A Small Helical Binder on a Vibrio SMI1/KNR4 Protein, Mutant by Mutant

The surface our binder covers is acidic around a greasy middle. Aspartates and glutamates crowd one side, aromatic rings line the center, and a glycine-containing loop runs between them. The target is an SMI1/KNR4 family protein from Vibrio, and the binder is a minibinder of 70 residues folded into three helices. Every structure and every verdict on binding here is computed; nothing has been measured.

Target sequence: MKLEELSLIERKTGIVLPKSYKQALLNYPEALVGTEAEDFHFLTDADEIISENLEVRVSGYFGEKWPEDYFIIGHNGFGDYYVISHTSTKFSVGFTDHNKMECNLFSDSLDEFVEKLLNEFEVE

Starting binder: MSKPLRIIKRYVEKLKELLEEVKDNPNQQKVLEEYIELFEDILENDIPITEKELKAIVKKYRRKYMEAKQ

The two are predicted to dock like this:
């Protein structure tokens, strides 16, 4: 992802992105390129990131109001989201479970998030 | 197998698991059954599908699934 695309996300969402997340997108992990994670679990397309984050704020999430603090970084294609806090100094990744309507800790950092995705989606 | 077809195969497995979890919502069940059936048809017939087309299908059915909760 390029700097101007990060600026577009911030402008369109009105959300200032955490530095660690911006760095992860600027230096997107090469080992995730060509995997399912690139398409869904750790989004790298600015328009998709904007769309996902605006839609839940407009329409809600399975009938509930979306917590303003949650910023969507990816999804599993089944109604669950990977999120970070855009207002916290912590950079843990949460997972919203639509069946339980809970957000649980997925990883303690973006680095750990990427490692988990690599382990699940190792390329042939 | 192409990247889109590998993703579809994995999604069919996960969608079938999800279908068992939503057995109390017939509208959501119908959406998931339709979604599974489409993906199974693509796999069975080795239909050429692009990543863009796959992402559009996933977006469409995610929206329908979320709406069916109402």
């Amino acid at each position: 992802m390029k700097l101007e695309e990060l600026s577009l996300i911030e402008r369109k969402t009105g959300i200032v992105l955490p530095k660690s997340y911006k760095q992860a997108l600027l230096n997107y992990p090469e080992a995730l390129v060509g995997t399912e994670a690139e398409d869904f679990h750790f989004l790298t397309d600015a328009d998709e990131i904007i769309s996902e984050n605006l839609e839940v704020r407009v329409s809600g999430y399975f009938g509930e109001k979306w917590p303003e603090d949650y910023f969507i970084i990816g999804h599993n294609g089944f109604g669950d989201y990977y999120v970070i806090s855009h207002t916290s100094t912590k950079f843990s990744v949460g997972f919203t479970d639509h069946n339980k309507m809970e957000c649980n800790l997925f990883s303690d950092s973006l680095d750990e998030f990427v490692e988990k995705l690599l382990n699940e989606f190792e390329v042939e | 197998m192409s990247k889109p077809l590998r993703i579809i195969k994995r999604y069919v497995e996960k969608l079938k698991e999800l279908l068992e979890e939503v057995k109390d919502n017939p509208n959501q069940q119908k959406v998931l059954e339709e979604y599974i059936e489409l993906f199974e048809d693509i796999l069975e017939n080795d239909i050429p599908i692009t990543e863009k087309e796959l992402k559009a299908i996933v977006k469409k059915y995610r929206r329908k699934y979320m709406e069916a909760k109402q």

Helices 1 and 3 of the binder do nearly all the touching. On helix 1, Lys3 and Arg10 pair with target acids, Glu38 and Asp39 for the first, Glu36 and Glu120 for the second, while Ile7 and Tyr11 rest against target Phe40. On helix 3, Lys55, Lys59, Arg62 and Arg63 face target Glu48, Glu52 and Glu55, and Tyr65 and Met66 reach target Phe62. Target Phe78, on the loop, sits between the two helices. The starting binder is our first parent; each mutant is compared with the parent of the moment.

1. The changes are I7H on helix 1 and K55Y on helix 3. Together they are predicted to impair binding severely, so the parent stays. In the parent, Ile7 lies against target Glu36 and Phe40, while Lys55 touches Asp39 and Phe40 and forms a salt bridge with Glu48. The mutant's placement is too uncertain to read new contacts. One plausible reason is that tyrosine cannot replace lysine's positive charge beside these acids.

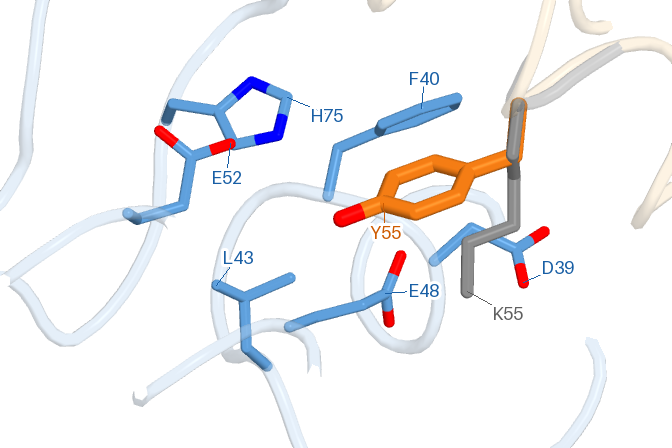
K55Y laid onto the parent's pose, old side chain gray, new one orange, and target residues including Asp39, Phe40 and Glu48 blue. Each close-up shows one of several predicted models, with close polar atoms joined by dashes; the text follows the consensus of the predictions, so the two can differ.

2. Next come L18V on helix 1 and Y65F on helix 3. The predicted effect is strongly negative, and neither change is kept. Leu18 only grazes target Phe78, His98 and Asn99. Tyr65 does more, lying against Phe62, Phe78 and His98 and hydrogen-bonding to His98. No reliable pose shows what replaces this, but phenylalanine has no hydroxyl, so a lost hydrogen bond may contribute.

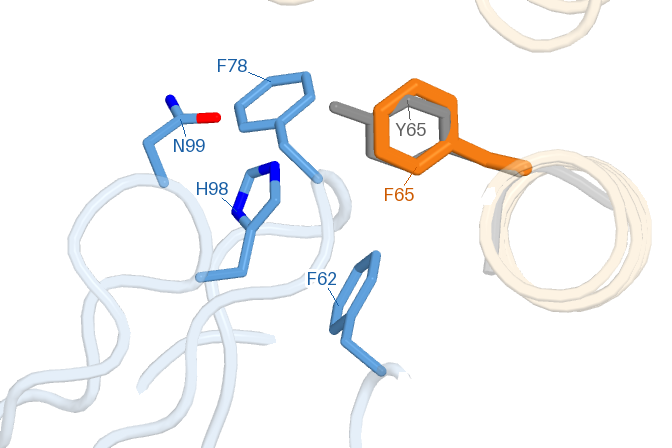
Y65F laid onto the parent's pose, with target Phe62, Phe78, His98 and Asn99.

3. This mutant combines K3Y, L15M and R62H. It is predicted to impair binding by a wide margin, and the parent stands. Lys3 touches target Gly34 and Thr35, hydrogen-bonds to the backbone of Thr35 and pairs with Glu38 and Asp39. Leu15 sits on Phe78. Arg62 bridges to Glu52, hydrogen-bonds to Tyr81 and covers His75 and Gly77. The new contacts cannot be read with confidence; losing the positive charge of Lys3 near two acids is a likely cost.

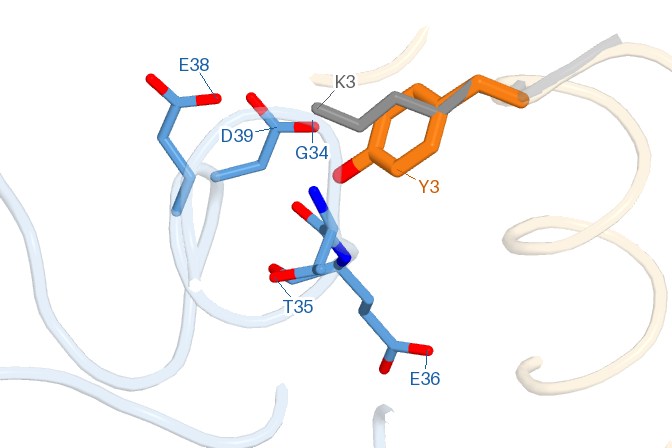
K3Y laid onto the parent's pose, with target Gly34, Thr35, Glu36, Glu38 and Asp39.

4. K3S, R62I and Y65N are tried together. The predicted effect is neutral, roughly level with the parent, so the parent is retained. The binder settles into a different pose. There Ser3 and Asn65 hold no lasting contact with the target, and Ile62 lies against Phe62, Phe78 and His98, largely where Tyr65 used to be. Perhaps this greasy contact offsets the lost polar ones, but with the pose changed, no single position can be judged.

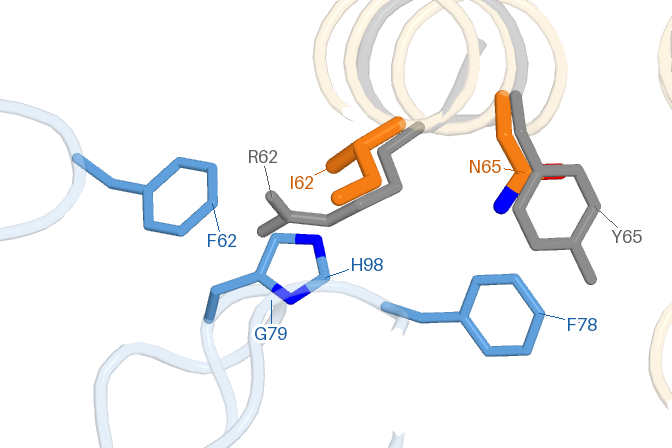
R62I and Y65N in the new pose, the old binder laid onto it, with target Phe62, Phe78, Gly79 and His98.

5. Three helix 1 changes come together: Y11H, K14Y and L15G. This mutant is predicted to improve binding plainly, and all three are carried forward. Tyr11 had covered Glu36, Phe40, Gly77 and Phe78 and hydrogen-bonded to the backbone of Asn76; His11 hydrogen-bonds to Glu36 and keeps Phe78. Tyr14 stays on Phe78, as Lys14 did, while Gly15 hardly meets it. Leu18 and Leu32 now reach Phe78 too, although Lys59 loses its salt bridges to Glu52 and Glu55. An aromatic ring at 14 may suit Phe78 better than a charged chain, but the gain belongs to the trio.

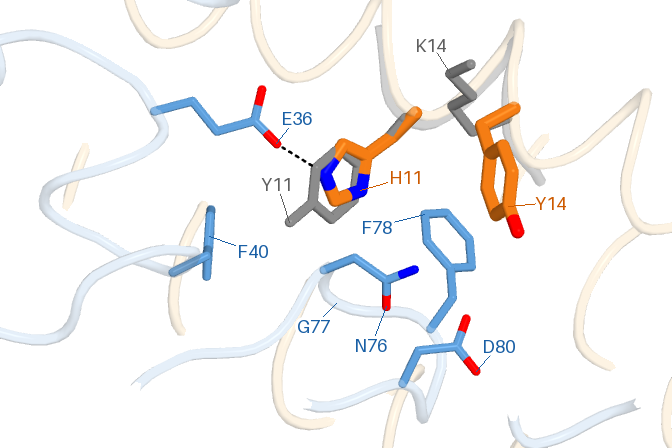
Y11H and K14Y, with target Glu36, Phe40, Asn76, Gly77, Phe78 and Asp80.

6. On the new parent, the changes are F39Y on helix 2 and R62E on helix 3. Binding is again predicted to improve, and both are kept. Residue 39 has no lasting target contact before or after. Arg62 gives up its salt bridge to Glu52 and its hydrogen bond to Tyr81. Glu62 sits near Glu52, an unfavorable like charge, yet it hydrogen-bonds to the backbone of Phe78 and Gly79 and touches Gly77. Those loop contacts may outweigh the repulsion. Lys59 also regains its salt bridge to Glu52.

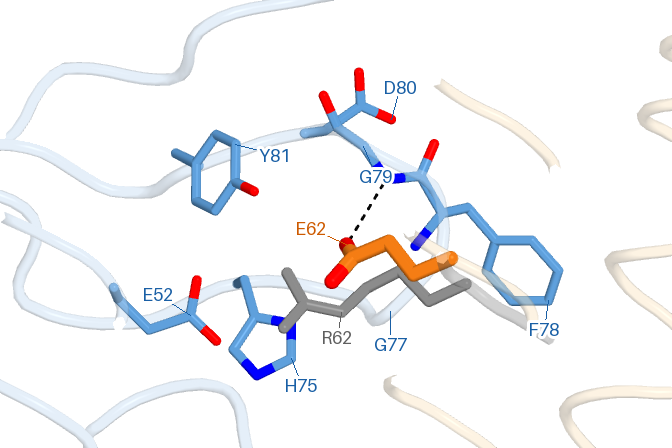
R62E, with target Glu52, His75, Gly77, Phe78, Gly79, Asp80 and Tyr81.

7. K55Y returns, now beside R63Y. The mutant is predicted to impair binding, and the parent stays. Tyr55 still touches target Asp39 and Phe40 and hydrogen-bonds to Asp39, but the lysine's salt bridges to Asp39 and Glu48 are gone. Tyr63 finds no stable partner where Arg63 had paired with Glu55. The shared theme is lost positive charge against an acidic surface, which probably explains much of the drop.

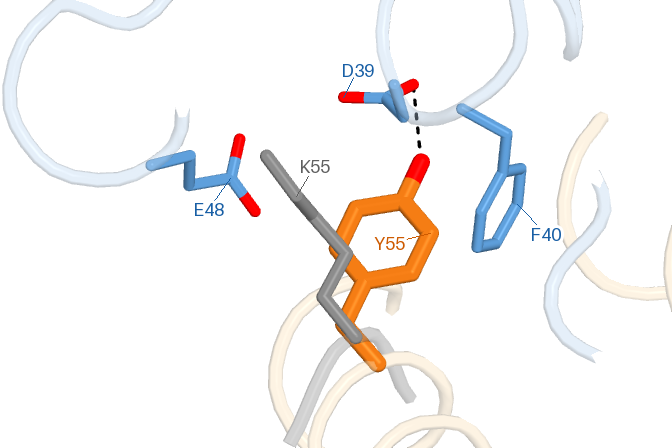
K55Y, with target Asp39, Phe40 and Glu48.

8. Here H11R and Y14E change neighboring turns of helix 1. The predicted effect is negative, so neither is adopted. Arg11 looks good on paper: it pairs with target Glu36, hydrogen-bonds to the backbone of Asn76 and stays on Phe78. Glu14 also touches Phe78, but it brings a negative charge close to Glu36 and Glu120. That repulsion is the likelier fault, though the changes are not separated. Elsewhere, Lys59 loses its salt bridge to Glu55.

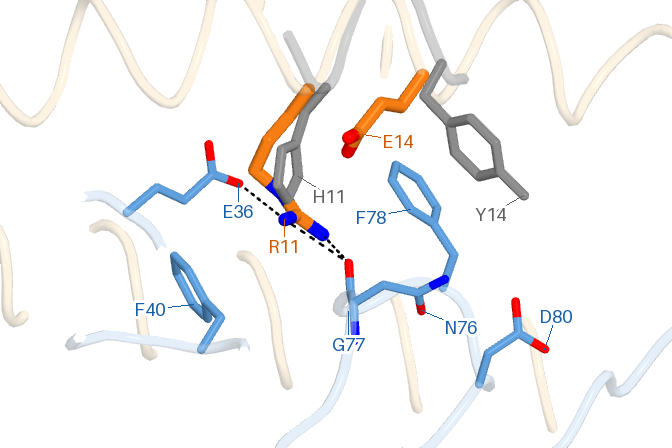
H11R and Y14E, with target Glu36, Phe40, Asn76, Gly77, Phe78 and Asp80.

9. The set is Y14N, E21S and R63F. It is predicted to impair binding heavily, and the parent holds. Asn14 still meets target Phe78, but with a small polar group instead of a ring. Ser21 preserves the hydrogen bond that Glu21 makes to Asn99. Phe63 has no settled contact, so the Arg63 salt bridge to Glu55 disappears. Losing that charge pair may hurt, alongside the weaker match to Phe78; the contacts do not apportion the damage.

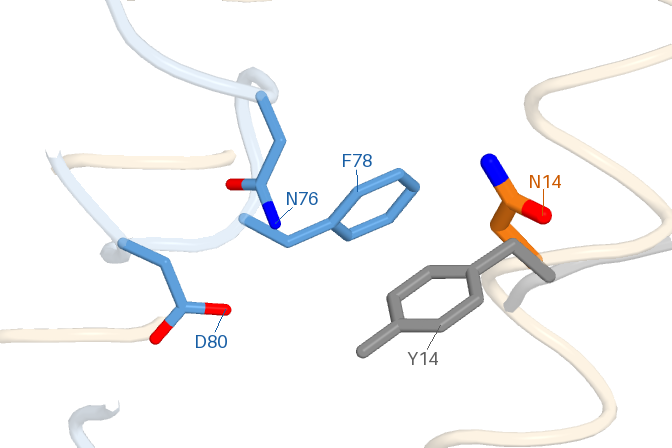
Y14N, with target Asn76, Phe78 and Asp80.

10. R10K, E21Q and K59E make up this mutant. The predicted effect is strongly negative, and the changes are dropped. Lys10 keeps its contact with target Phe121 but not the salt bridges Arg10 makes to Glu36 and Glu120. Gln21 still hydrogen-bonds to Asn99. At 59, lysine pairs with Glu52 and Glu55 and hydrogen-bonds to Ser51; glutamate instead lies near Glu48. Putting a negative charge among target acids is a probable main cause.

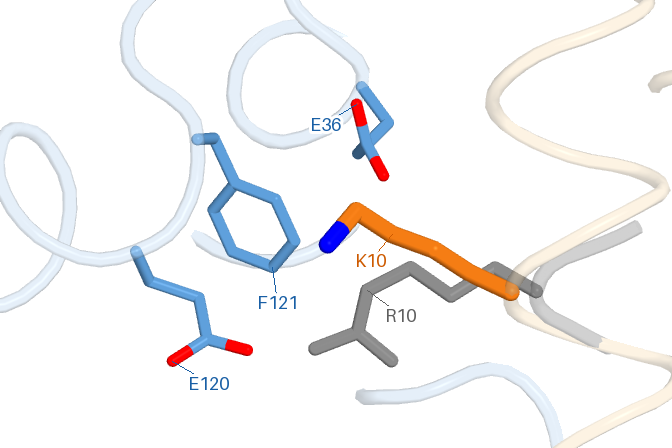
R10K, with target Glu36, Glu120 and Phe121.

11. Now K3F on helix 1 joins E62R on helix 3. This pair is predicted to impair binding greatly, and the parent remains. Phe3 touches target Thr35, Glu36 and Asp39 but loses the lysine's salt bridges and its hydrogen bond to the backbone of Thr35. Arg62 pairs with Glu52 and hydrogen-bonds to His75, yet gives up Phe78 and Gly79. The missing charge at 3 may matter most, but the pair leaves this open.

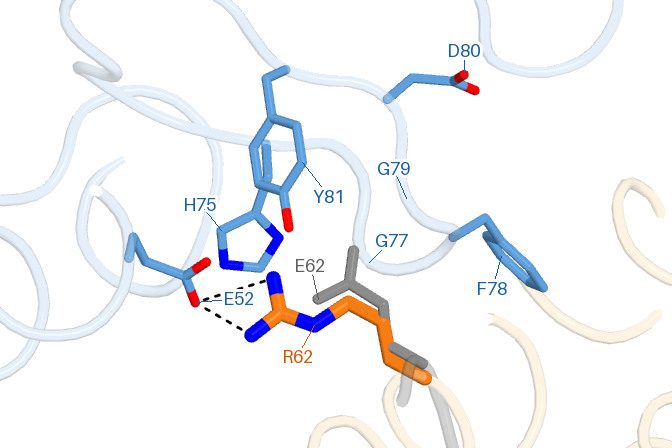
E62R, with target Glu52, His75, Gly77, Phe78, Gly79, Asp80 and Tyr81.

12. H11N, Y35F and M66I touch all three helices. Binding is predicted to suffer badly, and none is kept. Asn11 stays on target Phe78 but loses the hydrogen bond to Glu36. Phe35 keeps the contact Tyr35 has with Phe78. Ile66 still reaches Phe62 and Gly79 but misses Tyr61. Arg6 even gains a salt bridge to Glu36. These modest losses do not fully explain so large a drop; a shorter reach at 66 may be part of it.

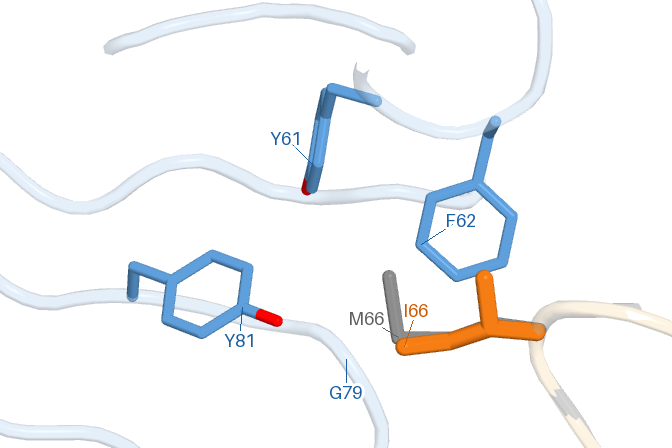
M66I, with target Tyr61, Phe62, Gly79 and Tyr81.

13. The changes are I7Q and Y65R. Their predicted effect is sharply negative, so the parent stays. Ile7 rests on target Glu36 and Phe40; Gln7 swaps that for a hydrogen bond to Asp39. Arg65 hydrogen-bonds to His98 and to the backbone of Phe78, but no longer covers Phe62. Lys3 also loses its salt bridge to Glu38. New polar contacts seem a poor exchange for greasy ones beside Phe40 and Phe62.

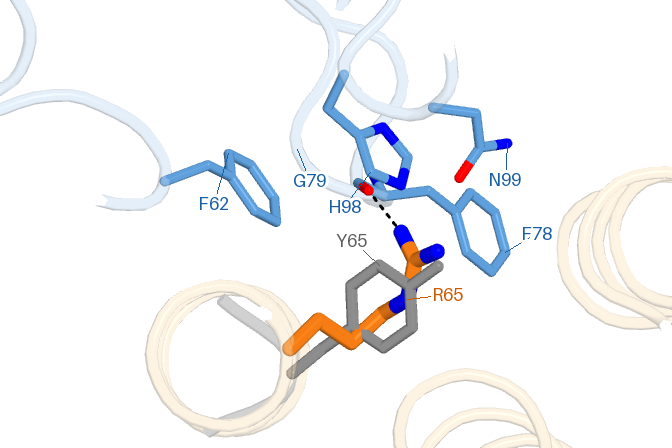
Y65R, with target Phe62, Phe78, Gly79, His98 and Asn99.

14. This mutant carries I8S and E51Q. It is predicted to impair binding, and the parent is unchanged. Locally, the changes look helpful: Ser8 gains a hydrogen bond to target Glu36 where Ile8 had no steady partner, and Gln51 removes a like charge near Glu38 and Asp39 while hydrogen-bonding to the backbone of Asp39. But the pose shifts, and Lys3 loses its hold on Gly34 and Thr35. That loss may outweigh the local gains.

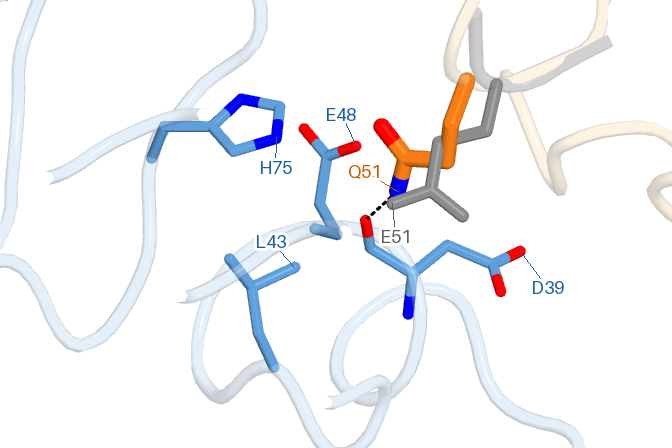
E51Q in the new pose, the old binder laid onto it, with target Asp39, Leu43, Glu48 and His75.

15. I7P, K55H and M66W arrive together. The mutant is predicted to impair binding severely, and nothing is carried forward. Pro7 keeps target Phe40 but not Glu36. His55 merely skims Glu52 and Glu55, without the lysine's salt bridges to Asp39 and Glu48. Trp66 holds Phe62 and moves to Gly63, leaving Tyr61 and Gly79. The pose shifts, and Lys3 again loses Gly34 and Thr35. Proline fits poorly within a helix, which may be one cause.

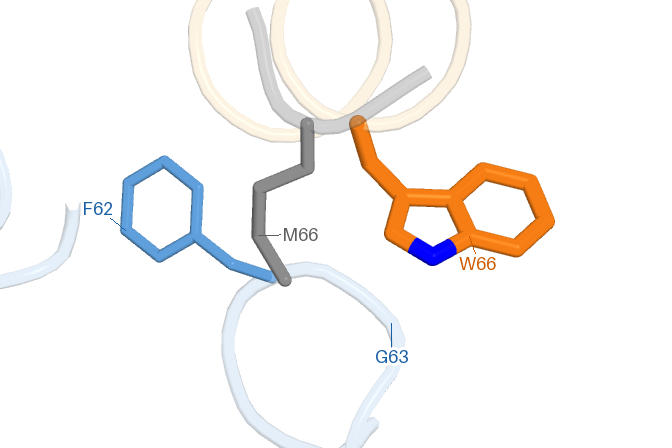
M66W in the new pose, the old binder laid onto it, with target Phe62 and Gly63.

16. The next set is R10Q, E62K and M66F. A large loss of binding is predicted, and the parent survives. Gln10 has only marginal contact with target Glu36 and Phe121, and the Arg10 salt bridges vanish. Lys62 pairs with Glu52 but abandons the loop at Gly77, Phe78 and Gly79. Phe66 keeps every Met66 contact and adds Tyr81, so contacts at 66 do not explain the loss. Missing charge at 10 is a reasonable suspect.

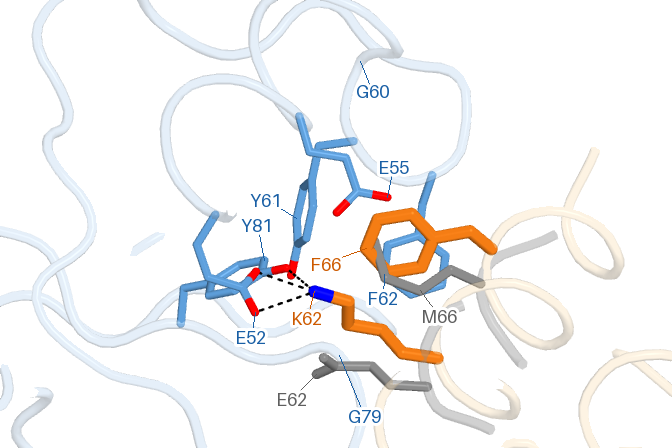
E62K and M66F, with target Glu52, Glu55, Gly60, Tyr61, Phe62, Gly79 and Tyr81.

17. E33K and Y35L on helix 2 are combined with E62I on helix 3. The mutant is predicted to improve binding, and all three enter the new parent. Residue 33 has no lasting target contact either way, and Leu35 touches Phe78 less than Tyr35 does. Ile62 sheds the like charge near Glu52 and the hydrogen bonds to the loop backbone, but stays on Gly77 and Phe78. Nearby, Leu54 reaches Phe40 and Val58 reaches Gly77. A greasy side chain at 62 may suit this spot, though the changes are not isolated.

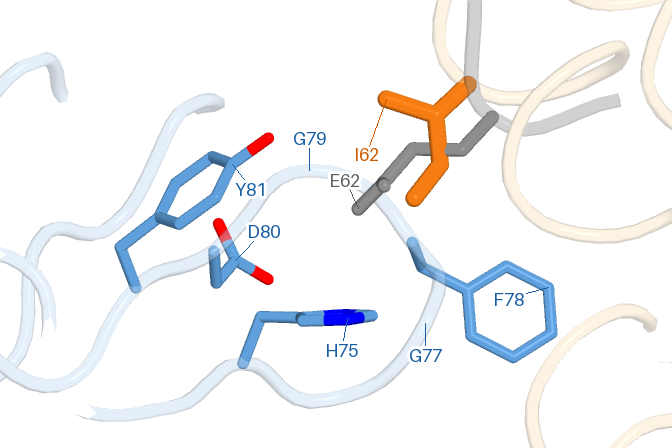
E62I, with target His75, Gly77, Phe78, Gly79, Asp80 and Tyr81.

18. E21D and R63E are tested on this parent. Binding is predicted to fall sharply, and both are rejected. Asp21 loses the hydrogen bond from Glu21 to target Asn99 and sits near Asp97, a like charge. Glu63 gives up the salt bridge to Glu55 and finds no stable contact. The pose shifts, and Lys3 loses Gly34 and Thr35. Added negative charge near target acids is the simplest explanation.

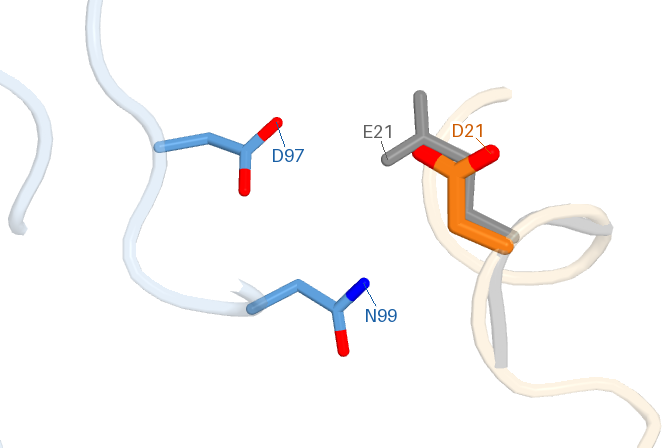
E21D in the new pose, the old binder laid onto it, with target Asp97 and Asn99.

The parent from mutant 17 is therefore the overall best, predicted to bind far better than the start. It carries Y11H, K14Y, L15G, E33K, Y35L, F39Y and R62I.

Final binder: MSKPLRIIKRHVEYGKELLEEVKDNPNQQKVLKELIELYEDILENDIPITEKELKAIVKKYIRKYMEAKQ

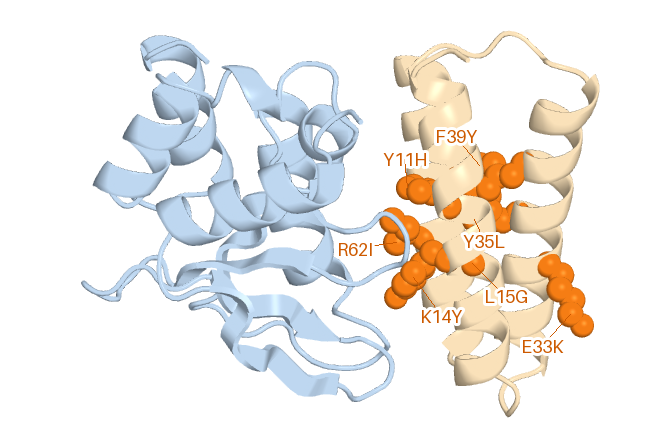
The whole final complex, target pale blue and binder pale orange, with side chains that differ from the start as orange spheres.

So what does this target want? The predictions favor positive charge facing its acids: Lys3 for Glu38 and Asp39, Arg10 for Glu36 and Glu120, Lys55 for Asp39 and Glu48, Lys59 for Glu52 and Glu55, and Arg63 for Glu55. No replacement tried at these positions is predicted to help, although each came with other changes. K3S came out neutral, but in a different pose.

They also favor greasy or aromatic cover on the rings. Ile7 belongs on Phe40, and polar residues or proline there appear only in losing sets. Tyr14 suits Phe78 better than asparagine or glutamate seems to. Tyr65 combines contact with Phe62 and a hydrogen bond to His98. Met66 is best left alone for now, since isoleucine, tryptophan and phenylalanine all sit in losing sets, none tested by itself.

Position 62 is the subtle one. Glutamate and then isoleucine arrive with predicted gains, while a return to arginine or lysine comes with losses, despite a salt bridge to Glu52. Contact with the Gly77 and Phe78 loop seems worth more there than charge. His11, bonded to Glu36, sits in the best design, but its own share is unproven. At 21, keep glutamate: serine and glutamine hold the bond to Asn99 yet fall in losing sets, and aspartate loses it.

Above all, avoid placing new negative charge near the target's acids, and do not trade greasy contact for a lone hydrogen bond. Most changes traveled in company, so treat these as well-founded hunches, to be tested one change at a time.